# Mutating a minibinder against ribosomal protein bL21

The target, large ribosomal subunit protein bL21 of Rhodopirellula baltica (possibly one domain of it): MYAIFVDGGRQYRVEPGMELDVDYRDIAAGENLKFETVLAVGAEDGLKLGAPTLDGVSVSASVLGMSQDKKIYIQKFRRRKHSKKRTGHRQKNTRIRIEEIAGV

The starting binder, 88 residues in three helices: SRMERIVMYNQFRLNLVAELTREFVMLKRRGALSGRKRRFFRSMRISLRPLIRNAKREAKAARRSDPRNARKLRAIIRKMEHDLRLAQ

Backbone model:
């Protein structure tokens, strides 16, 4: 059984036990998240598609911690004089484990 | 806007349906469609048809008020109809 949920404008296909990164939020490791914008649930013999979402369906997850992607350098180009900064940007993420697809 | 949300949700739906349609085509080609898988893809087709009809109504209704998003939605609809034909 899997679900498709939307969080932060991103679509995720998940199954219980799966680990993935989602958009950062300030929640400590060991705490729980619930995703209520579920577009679809797939099982062995059936698919439920939302119109546009499935009411009463949610995906629960536990937080494993914060993660960071590789540092991304954003270089600013000068047109007449110097730009004084090259700014490193590291994308923060929240690492989660999918616990349950509920309401199915 | 309302039309932007409609386009967004239909794009998400297309992403899923396209992947599932590729799986159907592969399984059918290999003679590996089980009874459970046949019921699954039938369920997909039954669920999808009314959603396509609704998306067509929304695209038609927005033709004059939001022509850019209406065009985007029509393109998504065409792709979903193509997948529906393949998944038979």
């Amino acid at each position: 059984m899997y679900a498709i949920f939307v969080d932060g404008g991103r679509q995720y296909r998940v199954e219980p036990g799966m680990e993935l990164d989602v958009d950062y939020r300030d929640i400590a490791a060991g705490e729980n998240l619930k995703f209520e914008t579920v577009l679809a649930v797939g099982a062995e013999d059936g698919l439920k598609l939302g119109a546009p979402t499935l009411d009463g369906v949610s995906v629960s997850a536990s937080v494993l911690g914060m993660s960071q992607d590789k540092k991304i350098y954003i270089q600013k180009f000068r047109r007449r004089k110097h730009s004084k900064k090259r700014t490193g940007h590291r994308q923060k993420n929240t690492r989660i484990r999918i616990e349950e697809i509920a309401g199915v | 806007s309302r039309m932007e949300r409609i386009v967004m949700y239909n794009q998400f739906r297309l992403n899923l349906v396209a992947e599932l349609t590729r799986e159907f085509v592969m399984l059918k080609r290999r003679g590996a469609l089980s009874g459970r898988k046949r019921r699954f893809f039938r369920s997909m087709r039954i669920s999808l048809r009314p959603l396509i009809r609704n998306a067509k109504r929304e695209a038609k209704a927005a033709r004059r008020s939001d022509p850019r998003n209406a065009r985007k939605l029509r393109a998504i609809i065409r792709k979903m109809e193509h997948d529906l034909r393949l998944a038979q």

The site spans target strands and loops, with hydrophobic Ile4, Val6, Leu39, Leu47, Leu49 and Pro52 and an acidic pair, Glu44 and Asp45. The binder meets it with helices 1 and 2.

All structures and outcomes here are computed, and none is confirmed by experiment. Each trial mutates the incumbent, the best design so far.

## Trial 1

Problem: Could p.Phe12His, p.Phe41Tyr and p.Met44Val cost the binder some predicted grip?

Solution: Yes, the predicted grip loosens greatly. In the incumbent, binder Phe12 rests against target Val6, Gly9, Gln11 and Leu39, binder Met44 meets target Leu47, and binder Phe41 has no lasting contact. The variant cannot be placed reliably. Lost hydrophobic packing is a plausible cause, but no mutation can be singled out.

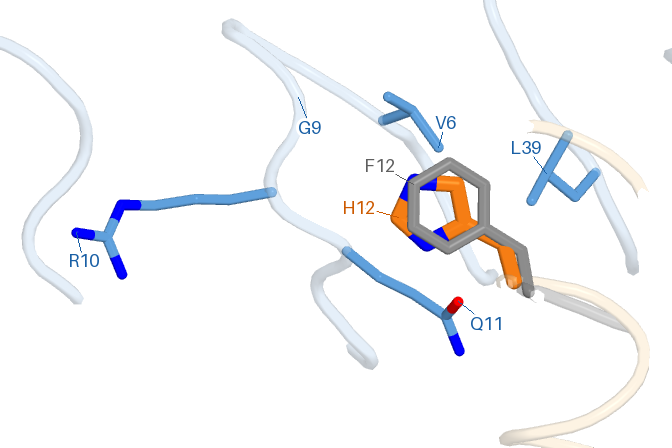
p.Phe12His near target Val6, Gln11 and Leu39, with the old side chain gray, the new one orange and target residues blue. Dashes in these pictures mark polar contacts in a single prediction; the text goes by what most predictions agree on, which may be fewer bonds.

## Trial 2

Problem: Is my colleague right that p.Ala55Leu is predicted to bind more poorly than the incumbent?

Solution: Yes, predicted binding falls. Neither side chain at this helix 2 position steadily touches the target, so the effect is presumably indirect. Among other shifts, binder Phe12 and Asn15 lose their hydrogen bonds to target Gln11.

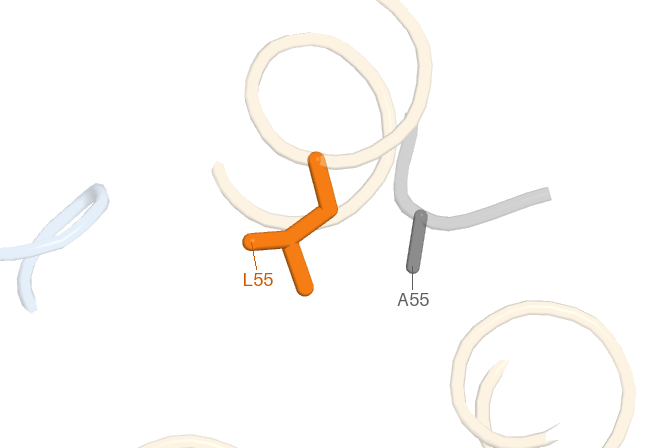
p.Ala55Leu, with no target residue close enough to draw.

## Trial 3

Problem: Would p.Gln11Arg with p.Leu16Phe be expected to raise or lower binding?

Solution: Raise it, most likely, and both are carried forward. On helix 1, Leu16 reaches only target Ile4, whereas Phe16 also reaches Leu39, Ala40 and Leu49. The larger ring plausibly covers this hydrophobic patch better. Binder residue 11 makes no steady contact either way, though its contribution cannot be separated.

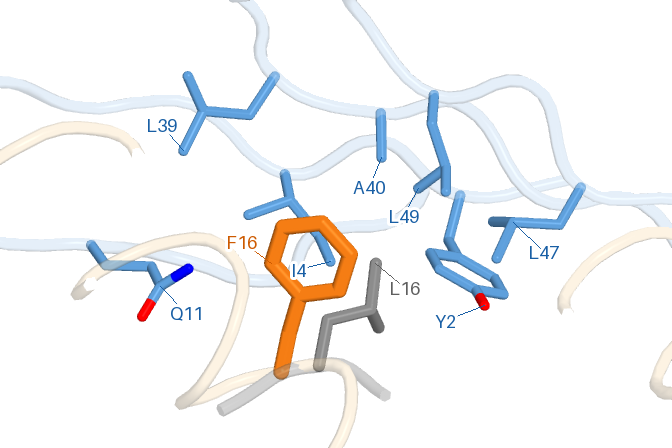
p.Leu16Phe among target Ile4, Leu39, Ala40 and Leu49.

## Trial 4

Problem: Say whether combining p.Tyr9Ser, p.Phe12Glu and p.Phe40Asn raises predicted binding.

Solution: It doesn't; predicted binding drops sharply, and no dependable pose emerges. Besides Phe12, the binder gives up Tyr9, which lies on target Leu39, Pro52 and Thr53, and Phe40, which lies along target Glu44 to Leu47. Swapping these rings for smaller polar groups probably strips packing from both helices.

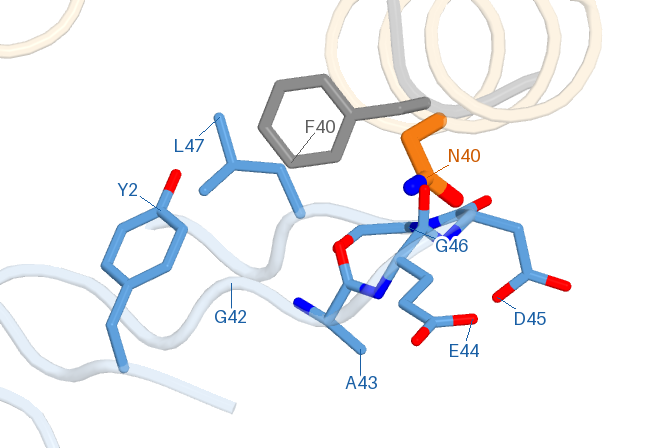
p.Phe40Asn laid onto the earlier pose, near target Glu44, Asp45, Gly46 and Leu47.

## Trial 5

Problem: Could p.Asn15Glu with p.Val25Ile weaken the modelled hold on the target?

Solution: Yes, the modelled hold is far weaker. Binder residue 15 only grazes target Gln11 before and after, and residue 25, also on helix 1, has no steady contact. A salt bridge from binder Arg39 to target Asp45 disappears, but the contacts hardly explain so large a loss.

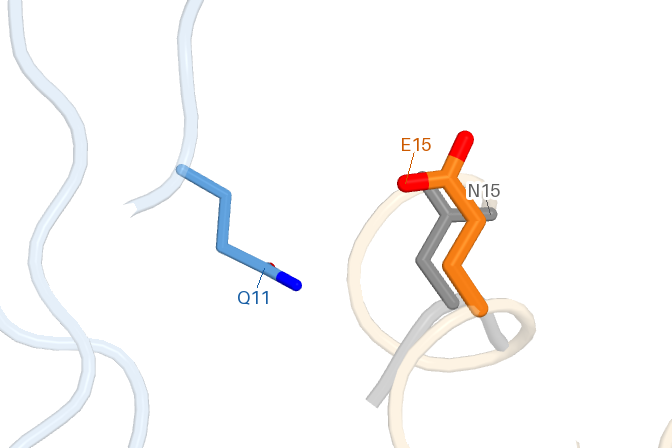
p.Asn15Glu beside target Gln11.

## Trial 6

Problem: My colleague expects poorer binding with p.Pro50Lys, p.Met80Leu and p.Ala87Leu. Do you agree?

Solution: No, predicted binding is stronger, and all three join the incumbent. Binder Lys50 brushes target Ala51, while the helix 3 leucines make no lasting target contact. Packing shifts elsewhere, with binder Tyr9 gaining target Val6. Removing proline may steady helix 2, but that mutation is not tested alone.

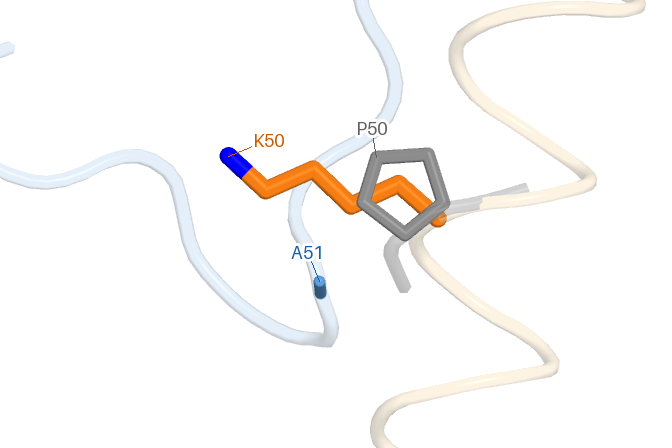
p.Pro50Lys near target Ala51, with the old binder laid onto the new pose.

## Trial 7

Problem: Relative to the incumbent, should p.Tyr9Leu raise or lower predicted binding?

Solution: Neither; predicted binding is about the same, and Tyr9 stays. Leucine keeps the contacts with target Val6, Thr37, Leu39 and Pro52, missing only Thr53. This suggests that hydrophobic bulk matters more here than the ring or its hydroxyl.

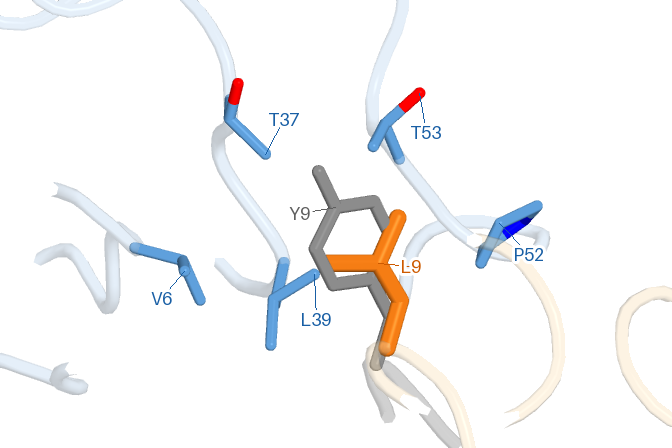
p.Tyr9Leu among target Val6, Thr37, Leu39, Pro52 and Thr53.

## Trial 8

Problem: Say whether p.Phe16Val improves computed binding.

Solution: It doesn't; computed binding falls steeply. Binder Phe16 spans target Tyr2, Ile4, Leu47 and Leu49 in the incumbent, while valine retains only Ile4. This lone mutation suggests that the position needs a side chain large enough to bridge the strands.

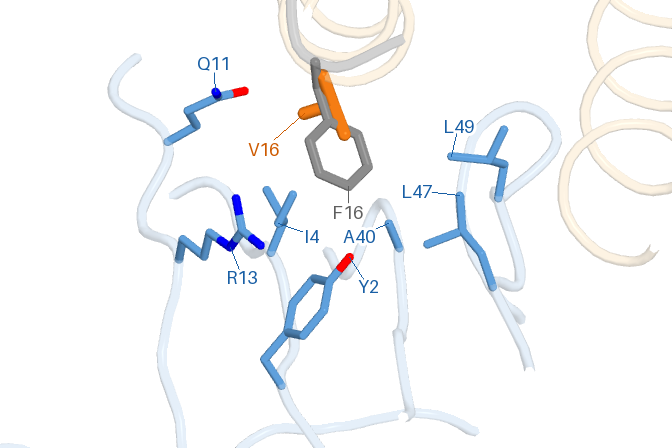
p.Phe16Val facing target Tyr2, Ile4, Leu47 and Leu49.

## Trial 9

Problem: Could p.Phe12Glu, p.Met44Trp and p.Leu51Ser loosen the predicted grip?

Solution: Yes, the predicted grip is much looser. The binder adopts a different pose, in which Glu12 has no steady partner. Binder residue 44 moves from target Leu47 to Gln11 and Leu39, and residue 51 trades packing on target Ala51 for a hydrogen bond to Gln11. A charge probably suits Phe12's largely nonpolar site badly, though any of the mutations could contribute.

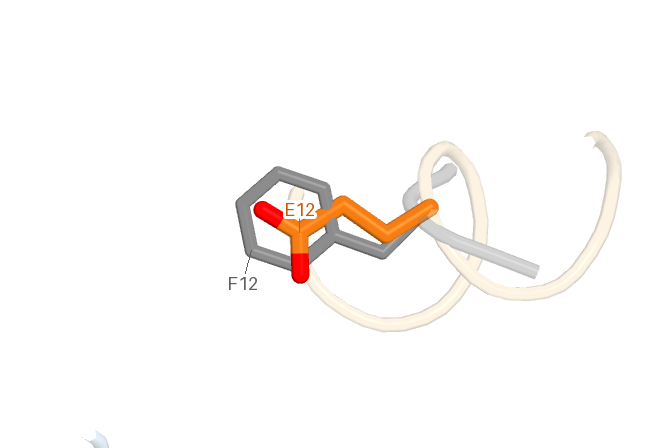
p.Phe12Glu, with the old binder laid onto the new pose and no target residue close enough to draw.

## Trial 10

Problem: Is it true, as my colleague thinks, that p.Asn10Ile lowers predicted binding?

Solution: No, predicted binding is comparable, and Asn10 stays. On helix 1, isoleucine settles against target Pro52, which asparagine only skims. The added packing brings no evident benefit.

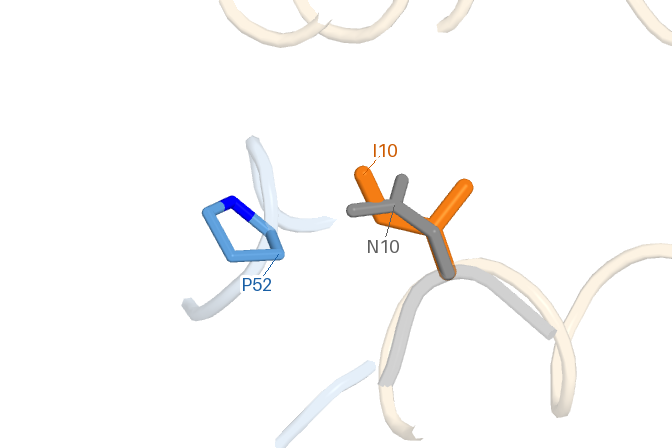
p.Asn10Ile beside target Pro52.

## Trial 11

Problem: Which way would p.Asn10Tyr, p.Ser43Asp and p.Ser47Glu be expected to move binding?

Solution: Far down, by prediction, with no trustworthy pose. In the incumbent, binder Ser43 hydrogen-bonds to the backbone of target Leu47, and Ser47 to that of Leu47 and Leu49. Larger, acidic groups may fit poorly against this strand, close to target Asp45, although binder Tyr10 could also matter.

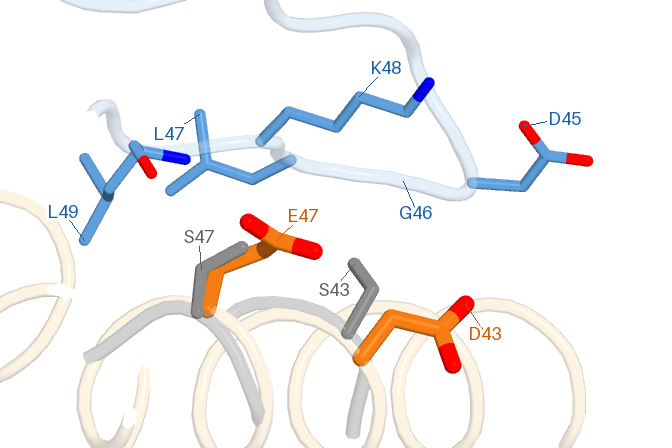
p.Ser47Glu and p.Ser43Asp laid onto the earlier pose, along target Asp45 to Leu49.

## Trial 12

Problem: Say whether p.Phe40Ile with p.Ser43Ile raises modelled binding.

Solution: It doesn't; modelled binding is far lower. Binder Phe40 covers target Asp45, Gly46 and Leu47, with a backbone hydrogen bond to Asp45. Ile40 touches only Glu44 and Asp45, and binder Ile43 loses serine's bond to target Leu47. These β-branched residues may seat helix 2 less well, but their effects are not separated.

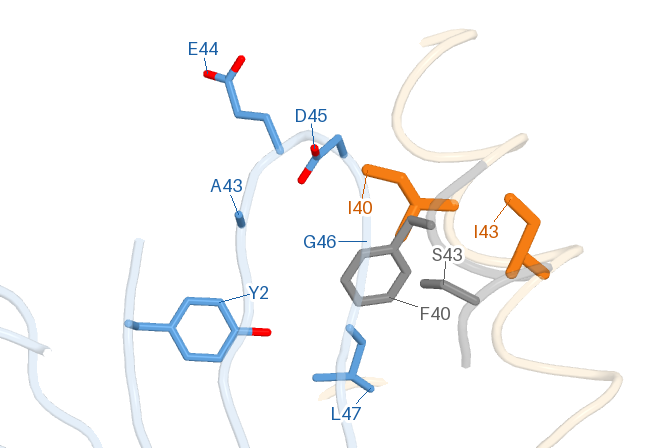
p.Phe40Ile and p.Ser43Ile near target Glu44, Asp45, Gly46 and Leu47.

## Trial 13

Problem: Might p.Phe12Met, p.Arg36His and p.Ser47Leu cost some of the computed grip?

Solution: Yes, the computed grip slackens greatly. Binder Met12 keeps only target Leu39 among the ring's partners. Binder His36 loses the salt bridge to target Glu44, and leucine at binder position 47 cannot make serine's hydrogen bonds to the target backbone. Each loss may contribute.

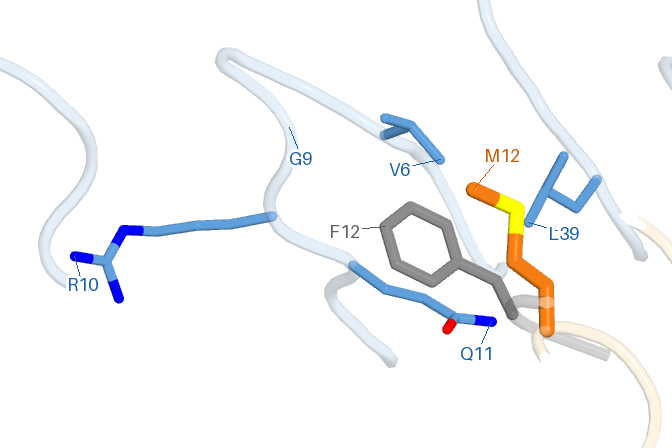
p.Phe12Met near target Val6, Gly9, Arg10, Gln11 and Leu39.

## Trial 14

Problem: My colleague expects p.Arg13Leu to bind more poorly than the incumbent. What is your opinion?

Solution: It is predicted to bind far more strongly, and becomes the incumbent. Binder Leu13 gives up arginine's hydrogen bonds to the backbone of target Leu39, Gly50 and Pro52, but still nestles against Leu39 and Pro52. It plausibly fills this nonpolar spot without the cost of burying a charge. The target's own Arg13 also gains contact with binder Phe16 and a salt bridge with binder Glu19.

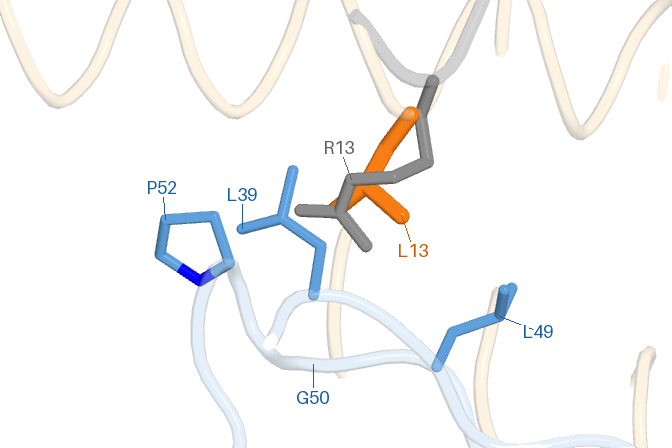
p.Arg13Leu among target Leu39, Leu49, Gly50 and Pro52.

## Trial 15

Problem: Would p.Tyr9Thr with p.Ser47Tyr be expected to strengthen or weaken binding?

Solution: Weaken it, most likely. Binder Thr9 keeps target Leu39 and Pro52 but loses Val6, Thr37 and Thr53. Binder Tyr47 leans on target Lys48 and Leu49 without serine's hydrogen bond. Threonine may be too short where leucine suffices, but either mutation could be responsible.

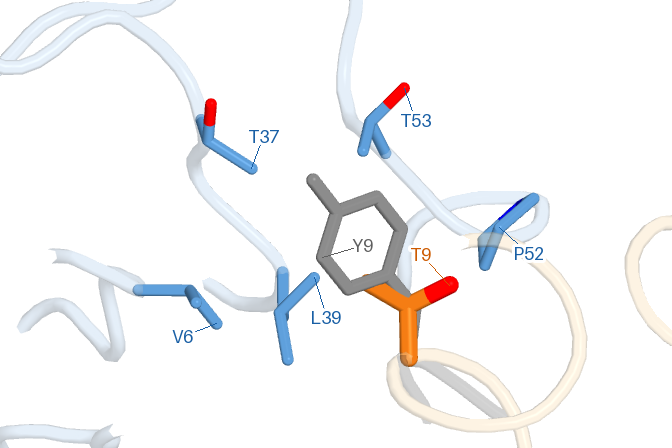
p.Tyr9Thr near target Val6, Thr37, Leu39, Pro52 and Thr53.

## Trial 16

Problem: Say whether p.Ser43Met raises predicted binding.

Solution: It doesn't; predicted binding is roughly flat, and Ser43 stays. Methionine exchanges the hydrogen bond to target Leu47 for packing against Gly46. That bond therefore seems replaceable, and its loss alone is unlikely to explain trials 11 and 12.

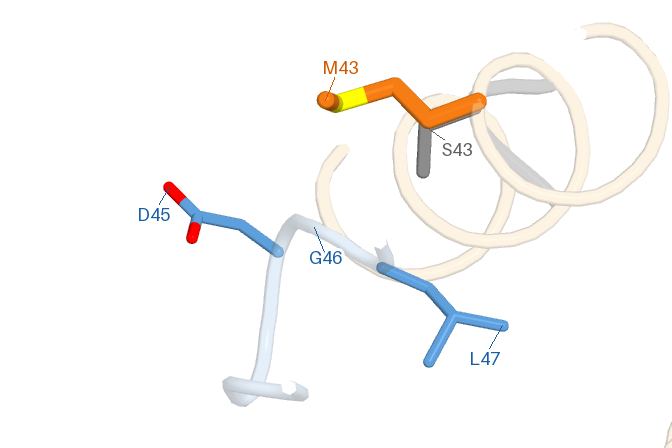
p.Ser43Met beside target Asp45, Gly46 and Leu47.

## Trial 17

Problem: Could p.Ala61Lys cost the binder any modelled grip?

Solution: No, the modelled grip stays much as before, and the incumbent stands. Neither residue at this helix 2 position makes lasting contact with the target.

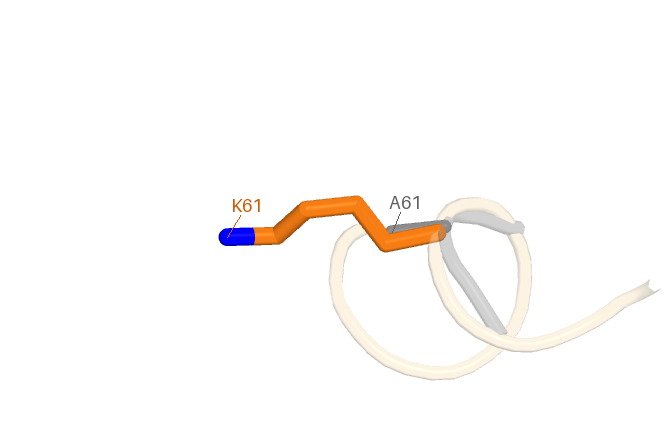
p.Ala61Lys, with no target residue near enough to show.

## The resulting design

The best design overall: SRMERIVMYNRFLLNFVAELTREFVMLKRRGALSGRKRRFFRSMRISLRKLIRNAKREAKAARRSDPRNARKLRAIIRKLEHDLRLLQ

It carries p.Gln11Arg, p.Arg13Leu, p.Leu16Phe, p.Pro50Lys, p.Met80Leu and p.Ala87Leu. It is predicted to bind far better than the starting design, with a confidently modelled interface.

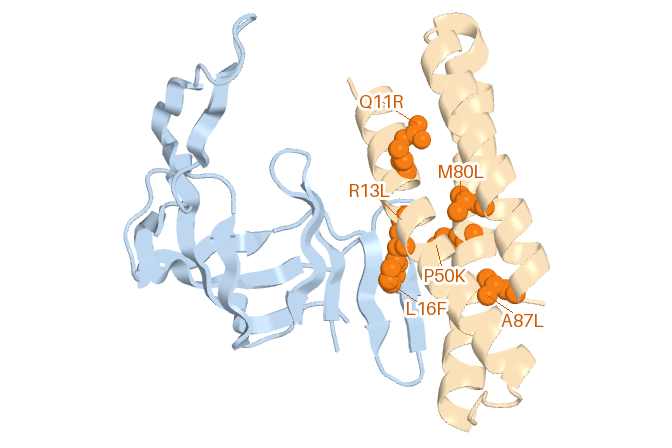
The final complex, with the target pale blue, the binder pale orange and side chains that differ from the start as orange spheres.

## What does this target want from a binder?

The predictions favor a hydrophobic face on helix 1. The clearest evidence supports Leu13 against target Leu39 and Pro52, and the large Phe16 across target Tyr2, Ile4, Leu47 and Leu49. Binder position 9 accepts tyrosine or leucine. Binder Phe12 looks worth keeping, although its replacements all come with other mutations.

On helix 2, also judging from combined mutations, they favor Phe40 over target Asp45 to Leu47, a small Ser47 bonding to the target backbone, and Arg36 paired with target Glu44. Binder position 43 takes serine or methionine.

They disfavor shrinking binder residue 16, placing charges on the hydrophobic patch and, less certainly, adding acidic residues at binder positions 15, 43 or 47. Even away from the target, added bulk can lower predicted binding, as leucine does at binder position 55.